The target was a Sel1 repeat family protein from Dietzia timorensis, possibly a single domain of it. Its binding site spanned several helices and neighbouring loops, where nonpolar side chains lay among charged and amide groups.

Target sequence: MDHDTEDARRWLHLELAGADEIDYDPTMLQPENDPDGARRSANERAALGGDIAAMYRLALAADERLELIAAEEWWSRAARQHDVGALFNLGVCAFNVQDFEAAGRWWGEAAMRGDERAAHNLTVLDRATGVRGLELQIKKYPRGEGLG

The starting design, a three-helix minibinder of 66 residues: MTKEELIEEIVEEVIEEMKGKSKKERQKIAKLTNDRVKSLVEKYGLELEDMIYISIIQKEAIKEAE

Modelled complex:
């Protein structure tokens, strides 16, 4: 059995990393659970002071609210502190807005630092955006002929 | 419904939903669509090429916005 071929056929890892490790509750920063914003403000102060877990909480909450720029900024701050999971998450955010070039750059950095999910995603992304991948899509779907 | 019919329906809905929207709004639509597609993988047996096709359609639609 060819493990590399089977791995390359699996879809991208697109779940944001880190929620389990920081015990993230997706409702914790919603207005009904933080009506005066005290919890958000405390996490913002901690994050600005370098607390990576606080950066994760703020980024995950922003992502859930589709505040995509804010989420990217918190992930970037964590990545500047050498957090490999944040590099992986930046790649996920870039892919979700179809910026394949940025996704590849972020996952390349994460993979160089040992992130196996990012290494897998690079293989899948390369297959998807290469000449062979486009040819397969054009053959399978009628609208693919117009996509280049 | 076949998976091919589902995929074309998703693509048509995405294109229509993105009409007239800004680049930022289209990016939000794309993220939500990607989440929806992930939830349908096992039910319809979606393959890598199916999901790539949807992603490329979304990429082109987002590029058309400024």

In the starting model, the binder's first helix lay against target Tyr141 and Arg143, its second against target Asp63, Leu66 and Asn96, and its third across target Trp11, Phe100, Val124 and Leu147. All structures and rankings here were computational predictions, and none was measured in a laboratory. Each variant carried one or more swaps in the binder and was compared with the current lead, initially the starting design.

The first swap, Leu48Phe, replaced a third-helix leucine that rested against target Trp11 and Val124. The variant ranked far better and became the current lead. Phe48 kept the contact with target Val124 and reached target Leu12, Leu14, Phe95, Trp107 and Asn121, while binder Ile52 gained target Val124 and Leu125. The larger ring probably filled this mostly nonpolar hollow more completely than leucine had.

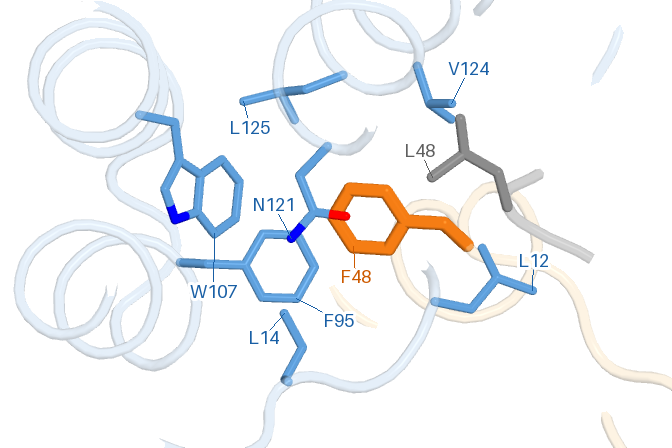
Leu48Phe with the old binder laid onto the new pose, showing the old side chain in gray, the new in orange, and target residues including Leu14, Phe95, Trp107 and Val124 in blue. Only one of the repeated predictions is pictured each time, with dashes for its possible hydrogen bonds; the description keeps to bonds found in a majority of the models.

Lys3Pro + Gln27Met + Leu32Gly altered the first two helices. Lys3 had sat near the like charge of target Lys140, Gln27 had touched target Val97 and hydrogen-bonded to target Gln98, and Leu32 had covered target Leu66. This variant ranked far worse, and no reliable placement was predicted for it. Proline and glycine both tend to destabilize helices, a plausible cause, although no single swap could be blamed.

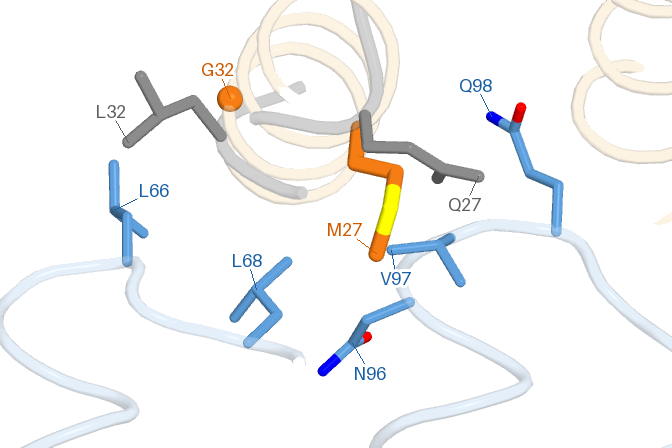
Gln27Met + Leu32Gly beside target Leu66, Val97 and Gln98.

Tyr53Phe removed the hydroxyl from a third-helix ring that lay against target Gln137 and Tyr141. The result was inferior by the score. Phe53 still met target Tyr141 but exchanged target Gln137 for Gly144, and binder Phe48 lost target Trp107 and Asn121. The hydroxyl may have helped to seat the helix at this partly polar edge.

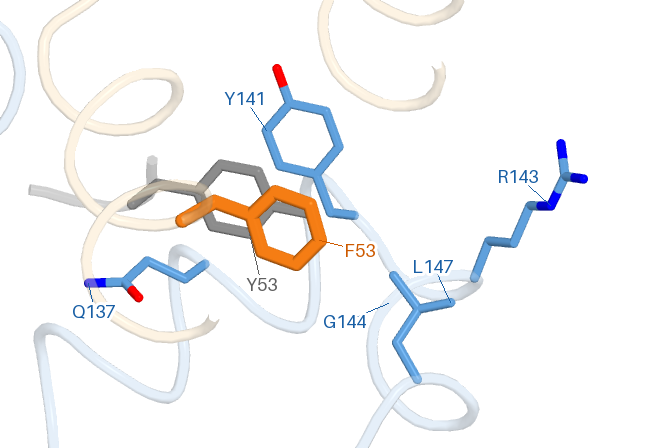
Tyr53Phe with target Gln137, Tyr141 and Gly144.

In Lys38Tyr + Phe48Tyr + Ile52Thr, the outgoing lysine had hydrogen-bonded to the backbone of target Leu14, Phe48 had occupied its hollow, and Ile52 had contacted target Phe95, Val124, Leu125 and Ala128. The combination was far inferior by the score and had no dependable pose. Placing hydroxyl groups in a nonpolar patch was probably costly, though the swap at position 38 may also have contributed.

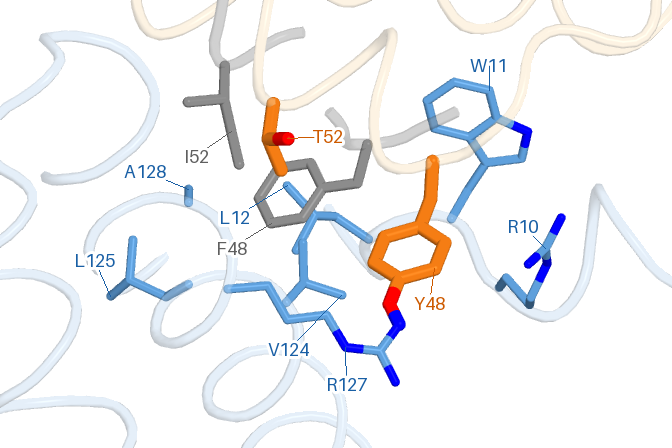
Phe48Tyr + Ile52Thr near target Trp11, Val124, Leu125 and Ala128.

Lys31Asn + Tyr53Ile replaced a lysine that formed a salt bridge with target Asp63 and lay along target Leu66 and Asn96, together with the tyrosine beside target Gln137 and Tyr141. It ranked far worse, leaving the binder's position uncertain. Both replacements were shorter and may have fallen short of the former partners.

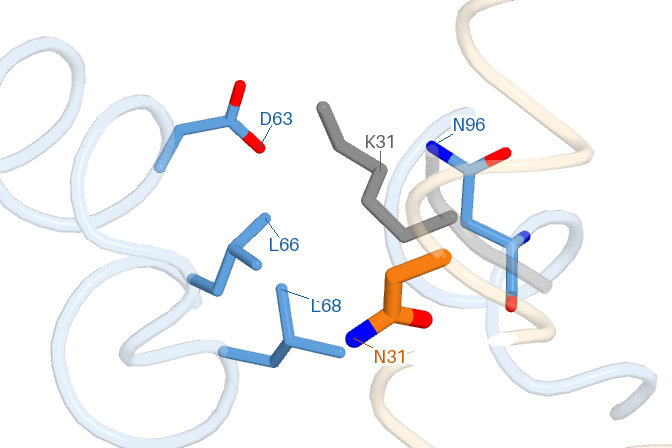
Lys31Asn, with the variant laid onto the earlier design's pose, among target Asp63, Leu66, Leu68 and Asn96.

Glu47Pro changed a residue in the loop before the third helix that had no persistent contact with the target. The variant ranked far worse and could not be placed with confidence. Lost contacts did not explain this; proline may have restricted the backbone next to binder Phe48.

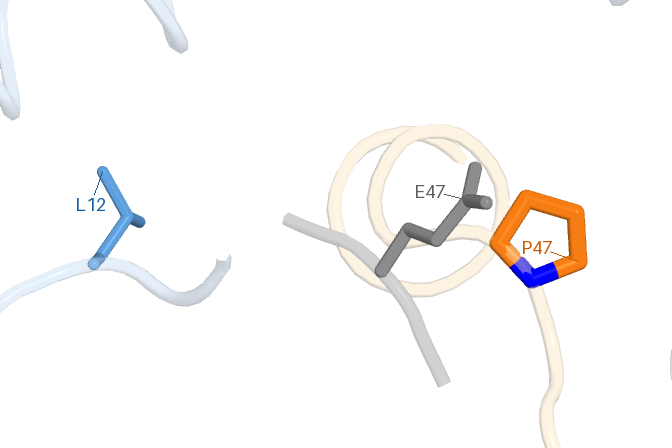
Glu47Pro near target Leu12.

Glu12Trp + Glu49Gln exchanged two acids, Glu12 having paired with target Arg143 and Glu49 with target Arg127. By the score it was far inferior, and its pose was unresolved. Removing both salt bridges was a likely cost, inseparable here from the effect of a bulky tryptophan.

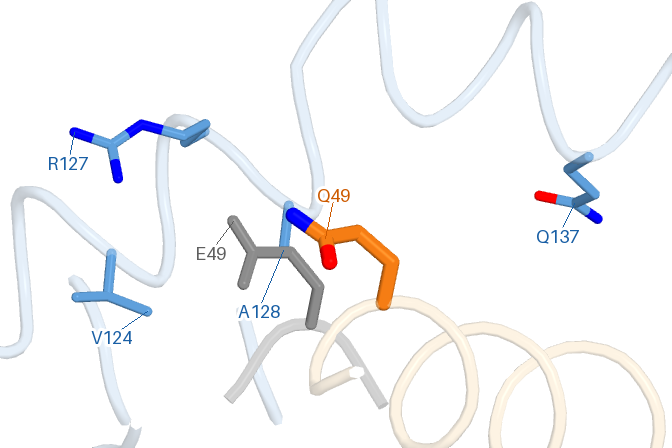
Glu49Gln with target Val124, Arg127 and Gln137.

Ala30Ser + Lys31Val acted on neighbours in the second helix. Ala30 had only grazed target Asn96 and Gln98, whereas Lys31 had bridged to target Asp63 and touched target Leu66 and Asn96. The pair ranked better and was carried forward. Ser30 hydrogen-bonded to target Gln98, Val31 preserved the lysine's packing without its salt bridge, and binder Phe48 and Met51 regained target Trp11. A small hydroxyl plausibly suited the amide-rich surface, but neither swap was tested alone.

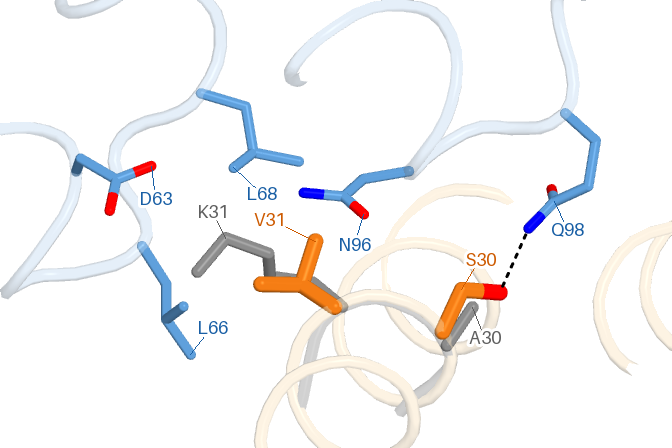
Ala30Ser + Lys31Val facing target Asp63, Leu66, Asn96 and Gln98.

Val11Ile + Glu47Val involved a first-helix valine with no lasting target contact and the loop glutamate, which now brushed target Trp11. It ranked far worse, with no trustworthy pose. Both variants that replaced Glu47 had fared badly, suggesting that the loop needed a polar or less constrained residue there, although the contacts offered no explanation.

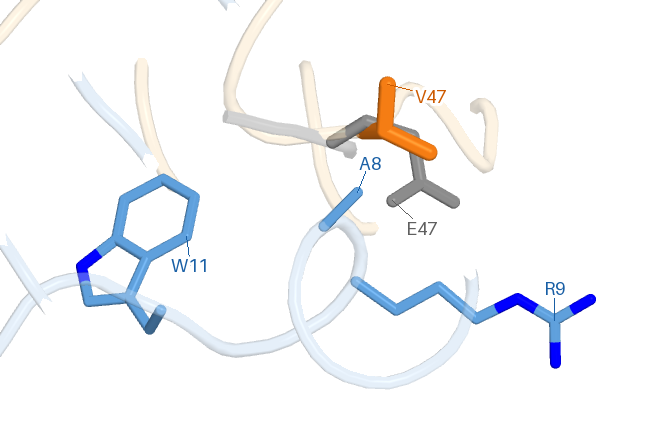
Glu47Val near target Ala8, Arg9 and Trp11.

Gln27Lys put a positive charge in the second helix where glutamine had leaned on target Val97. It ranked worse than the current lead. Lys27 scarcely reached that valine, and the reduced packing may have outweighed a new hydrogen bond from binder Tyr53 to the backbone of target Gly144.

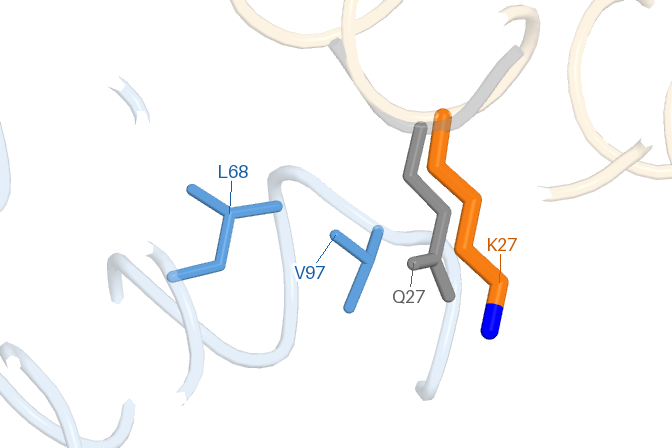
Gln27Lys beside target Leu68 and Val97.

Leu46Ala shortened a loop residue whose backbone hydrogen-bonded to target Arg9. The variant proved far inferior by the score. Ala46 merely skimmed target Ala8, and the hydrogen bonds from binder Ser30 to target Gln98 and from binder Asn34 to target Asn96 disappeared. Such distant losses suggested that the leucine helped hold the binder's helices in position.

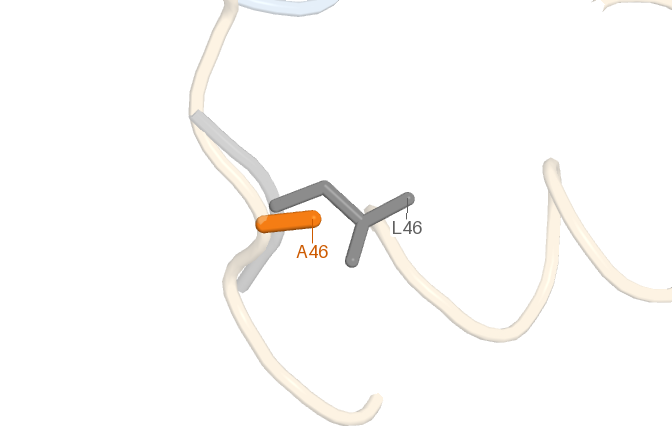
Leu46Ala, with no target residue near enough to be drawn.

Gln27Lys + Asp35Arg + Ser55Gly again replaced the glutamine on target Val97, along with an aspartate lacking a steady partner and a serine lying against target Phe95 and Phe100. This variant was superior by the score and became the current lead. Arg35 formed a salt bridge with target Asp63 and hydrogen-bonded to its backbone, Lys27 rested on target Val97, and Gly55 made only glancing contact. Binder Lys38 also paired with target Glu15. Arginine's fit to the acidic patch was an attractive explanation, since Gln27Lys alone had ranked worse, but glycine might equally have allowed a closer approach.

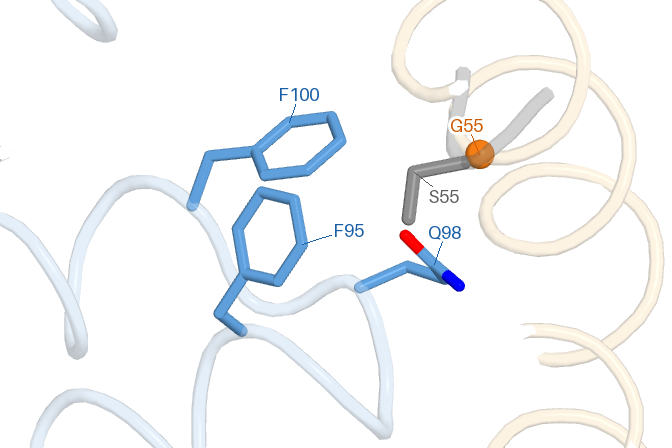
Ser55Gly with target Phe95, Gln98 and Phe100.

Val11Gln replaced a valine that, in the new lead, touched target Arg143. The ranking was essentially unchanged, and the swap was not kept. Gln11 found no regular partner and binder Ile15 also left target Arg143, while binder Val31 gained a backbone hydrogen bond to target Asn96. This peripheral packing appeared dispensable, or readily compensated.

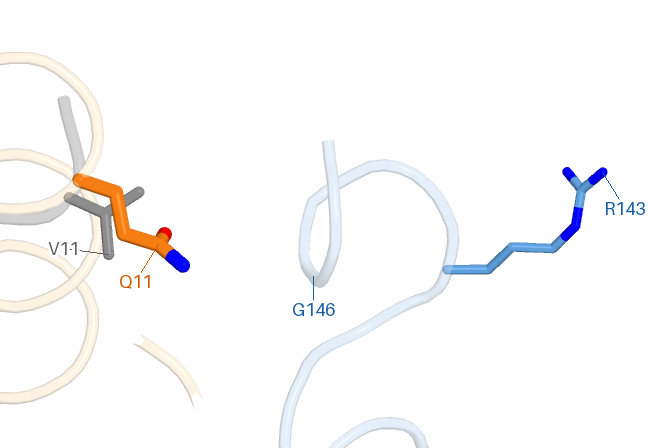
Val11Gln near target Arg143 and Gly146.

Val11Ala + Ser30Val + Met51Gly affected every helix. Val11 had touched target Arg143, Ser30 had hydrogen-bonded to target Gln98 and the backbone of target Asn96, and Met51 had nestled against target Trp11, Leu14 and Phe95. The variant ranked far worse and yielded no credible pose. Because position 11 had tolerated glutamine, the lost hydroxyl and the lost methionine side chain seemed the likelier causes.

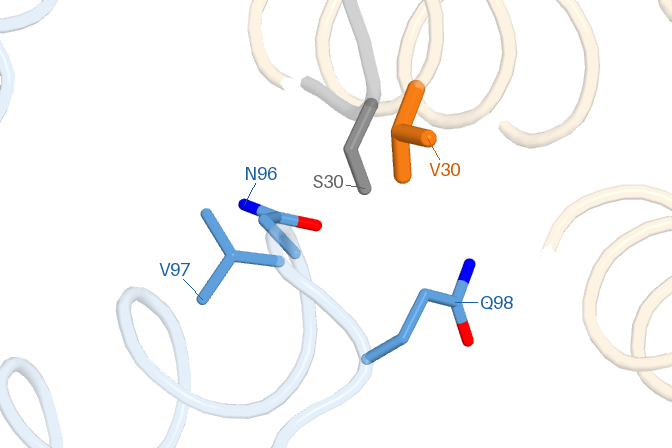
Ser30Val beside target Asn96, Val97 and Gln98.

Lys3Met + Glu4Gln neutralized the lysine near target Lys140 and a glutamate lying on target Tyr141. It was far inferior by the score. Met3 reached target Tyr141 and Leu147, but Gln4 made little contact, binder Val11 and Ile15 left target Arg143, and binder Ser30 lost its bond to target Asn96. Any relief of charge repulsion was apparently outweighed, perhaps by a shift of the first helix.

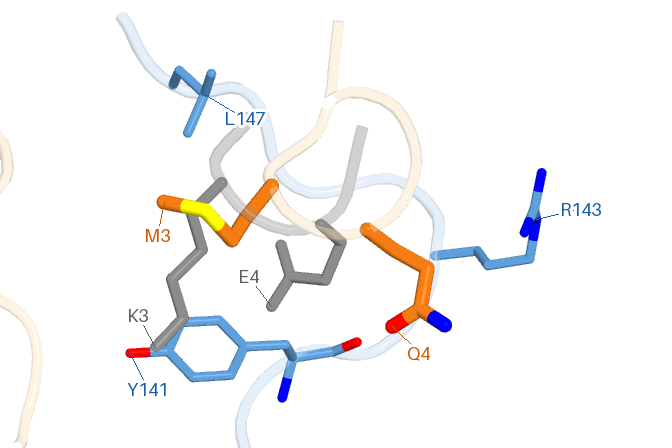
Lys3Met + Glu4Gln, with the old binder laid onto the new pose, near target Tyr141, Arg143 and Leu147.

In Val31Lys + Asn34Ala + Leu46Phe, the valine had contacted target Leu66, Leu68 and Asn96, the asparagine had hydrogen-bonded to target Asn96 and Gln98, and the leucine's backbone had bonded to target Trp11. The set ranked far worse. Lys31 recovered its salt bridge with target Asp63 while binder Arg35 lost its own, suggesting competition for one acid. Ala34 and Phe46 kept none of their predecessors' hydrogen bonds to the target, which probably added to the cost.

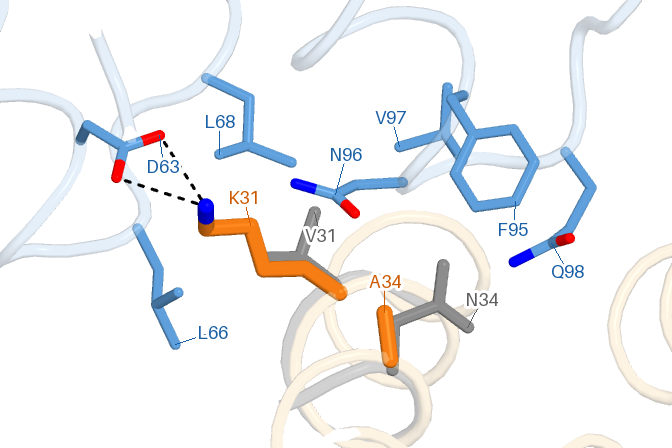
Val31Lys + Asn34Ala among target Asp63, Leu66, Asn96 and Gln98.

Lys3Glu + Asn34Thr + Lys38Asp reversed the charges of the lysines near target Lys140 and Glu15 and replaced the asparagine bonded to target Asn96 and Gln98. Relative to the current lead, it ranked far worse. Glu3 found no stable partner, Thr34 touched target Asn96 without hydrogen bonding, and Asp38 lost the salt bridge to target Glu15. The second helix's polar pairings seemed to depend on both reach and charge.

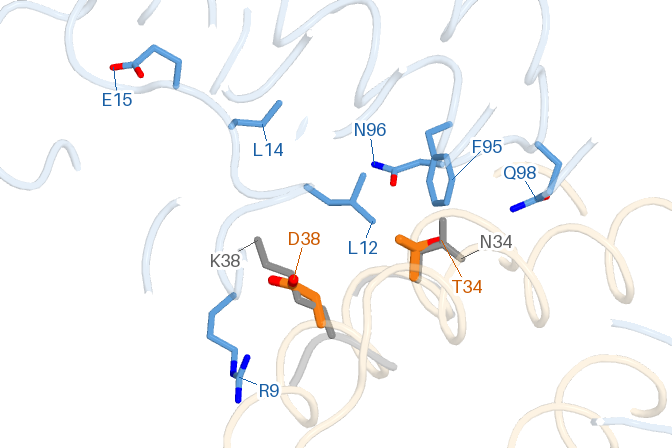
Asn34Thr + Lys38Asp with target Arg9, Glu15, Asn96 and Gln98.

Glu8Asn + Leu32Asn + Ile56Leu changed a glutamate that touched target Tyr141 and paired with target Arg143, a leucine on target Leu66, and an isoleucine against target Leu134 and Leu147. It ranked about level with the current lead and was not adopted. Both asparagines largely withdrew from the interface, whereas Leu56 settled against target Phe100, Arg132 and Leu136. Either the lost contacts mattered little or the new packing offset them.

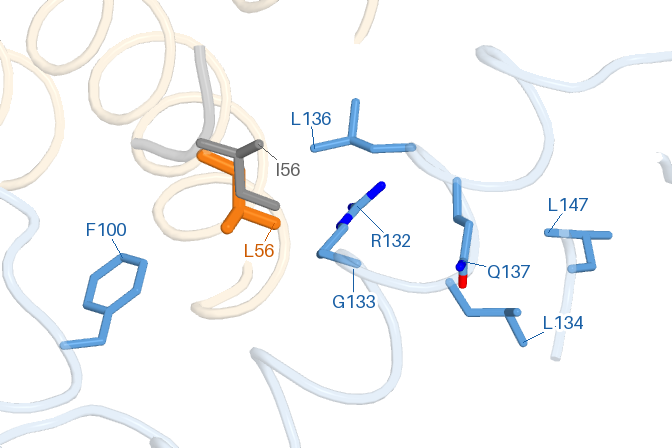
Ile56Leu among target Phe100, Arg132, Leu134, Leu136 and Leu147.

The best design overall therefore carried Gln27Lys + Ala30Ser + Lys31Val + Asp35Arg + Leu48Phe + Ser55Gly. It ranked far better than the starting design, and its interface was predicted with confidence.

Final sequence: MTKEELIEEIVEEVIEEMKGKSKKERKKISVLTNRRVKSLVEKYGLEFEDMIYIGIIQKEAIKEAE

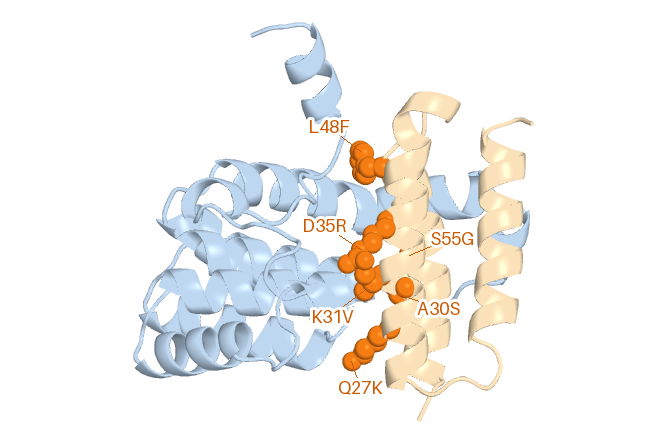
The whole final complex, with the target in pale blue, the binder in pale orange and the side chains that differ from the start as orange spheres.

Taken together, the predictions favored a nonpolar centre on the binder's third helix. Phenylalanine at position 48 was the only improvement traced to a single swap, and in the final model it lay against target Trp11, Val124, Arg127 and Ala128, with binder Met51 and Ile52 covering target Phe95. At position 53, beside target Tyr141, tyrosine was preferred to phenylalanine. On the second helix, evidence from combined swaps favored short hydrogen-bonding side chains, Ser30 and Asn34, opposite target Asn96 and Gln98, a compact Val31 against target Leu66, and basic residues at positions 35 and 38 for target Asp63 and Glu15.

The predictions disfavored variants that put polar groups into the nonpolar centre, stripped away Met51, or removed the acids at positions 12 and 49 together. They also disfavored every variant that altered position 3 or the loop residues Leu46 and Glu47, even though these side chains had little direct contact with the target. Position 11 tolerated glutamine, and positions 8, 32 and 56 tolerated a joint change, making these the likeliest places for variation around an intact centre and loop.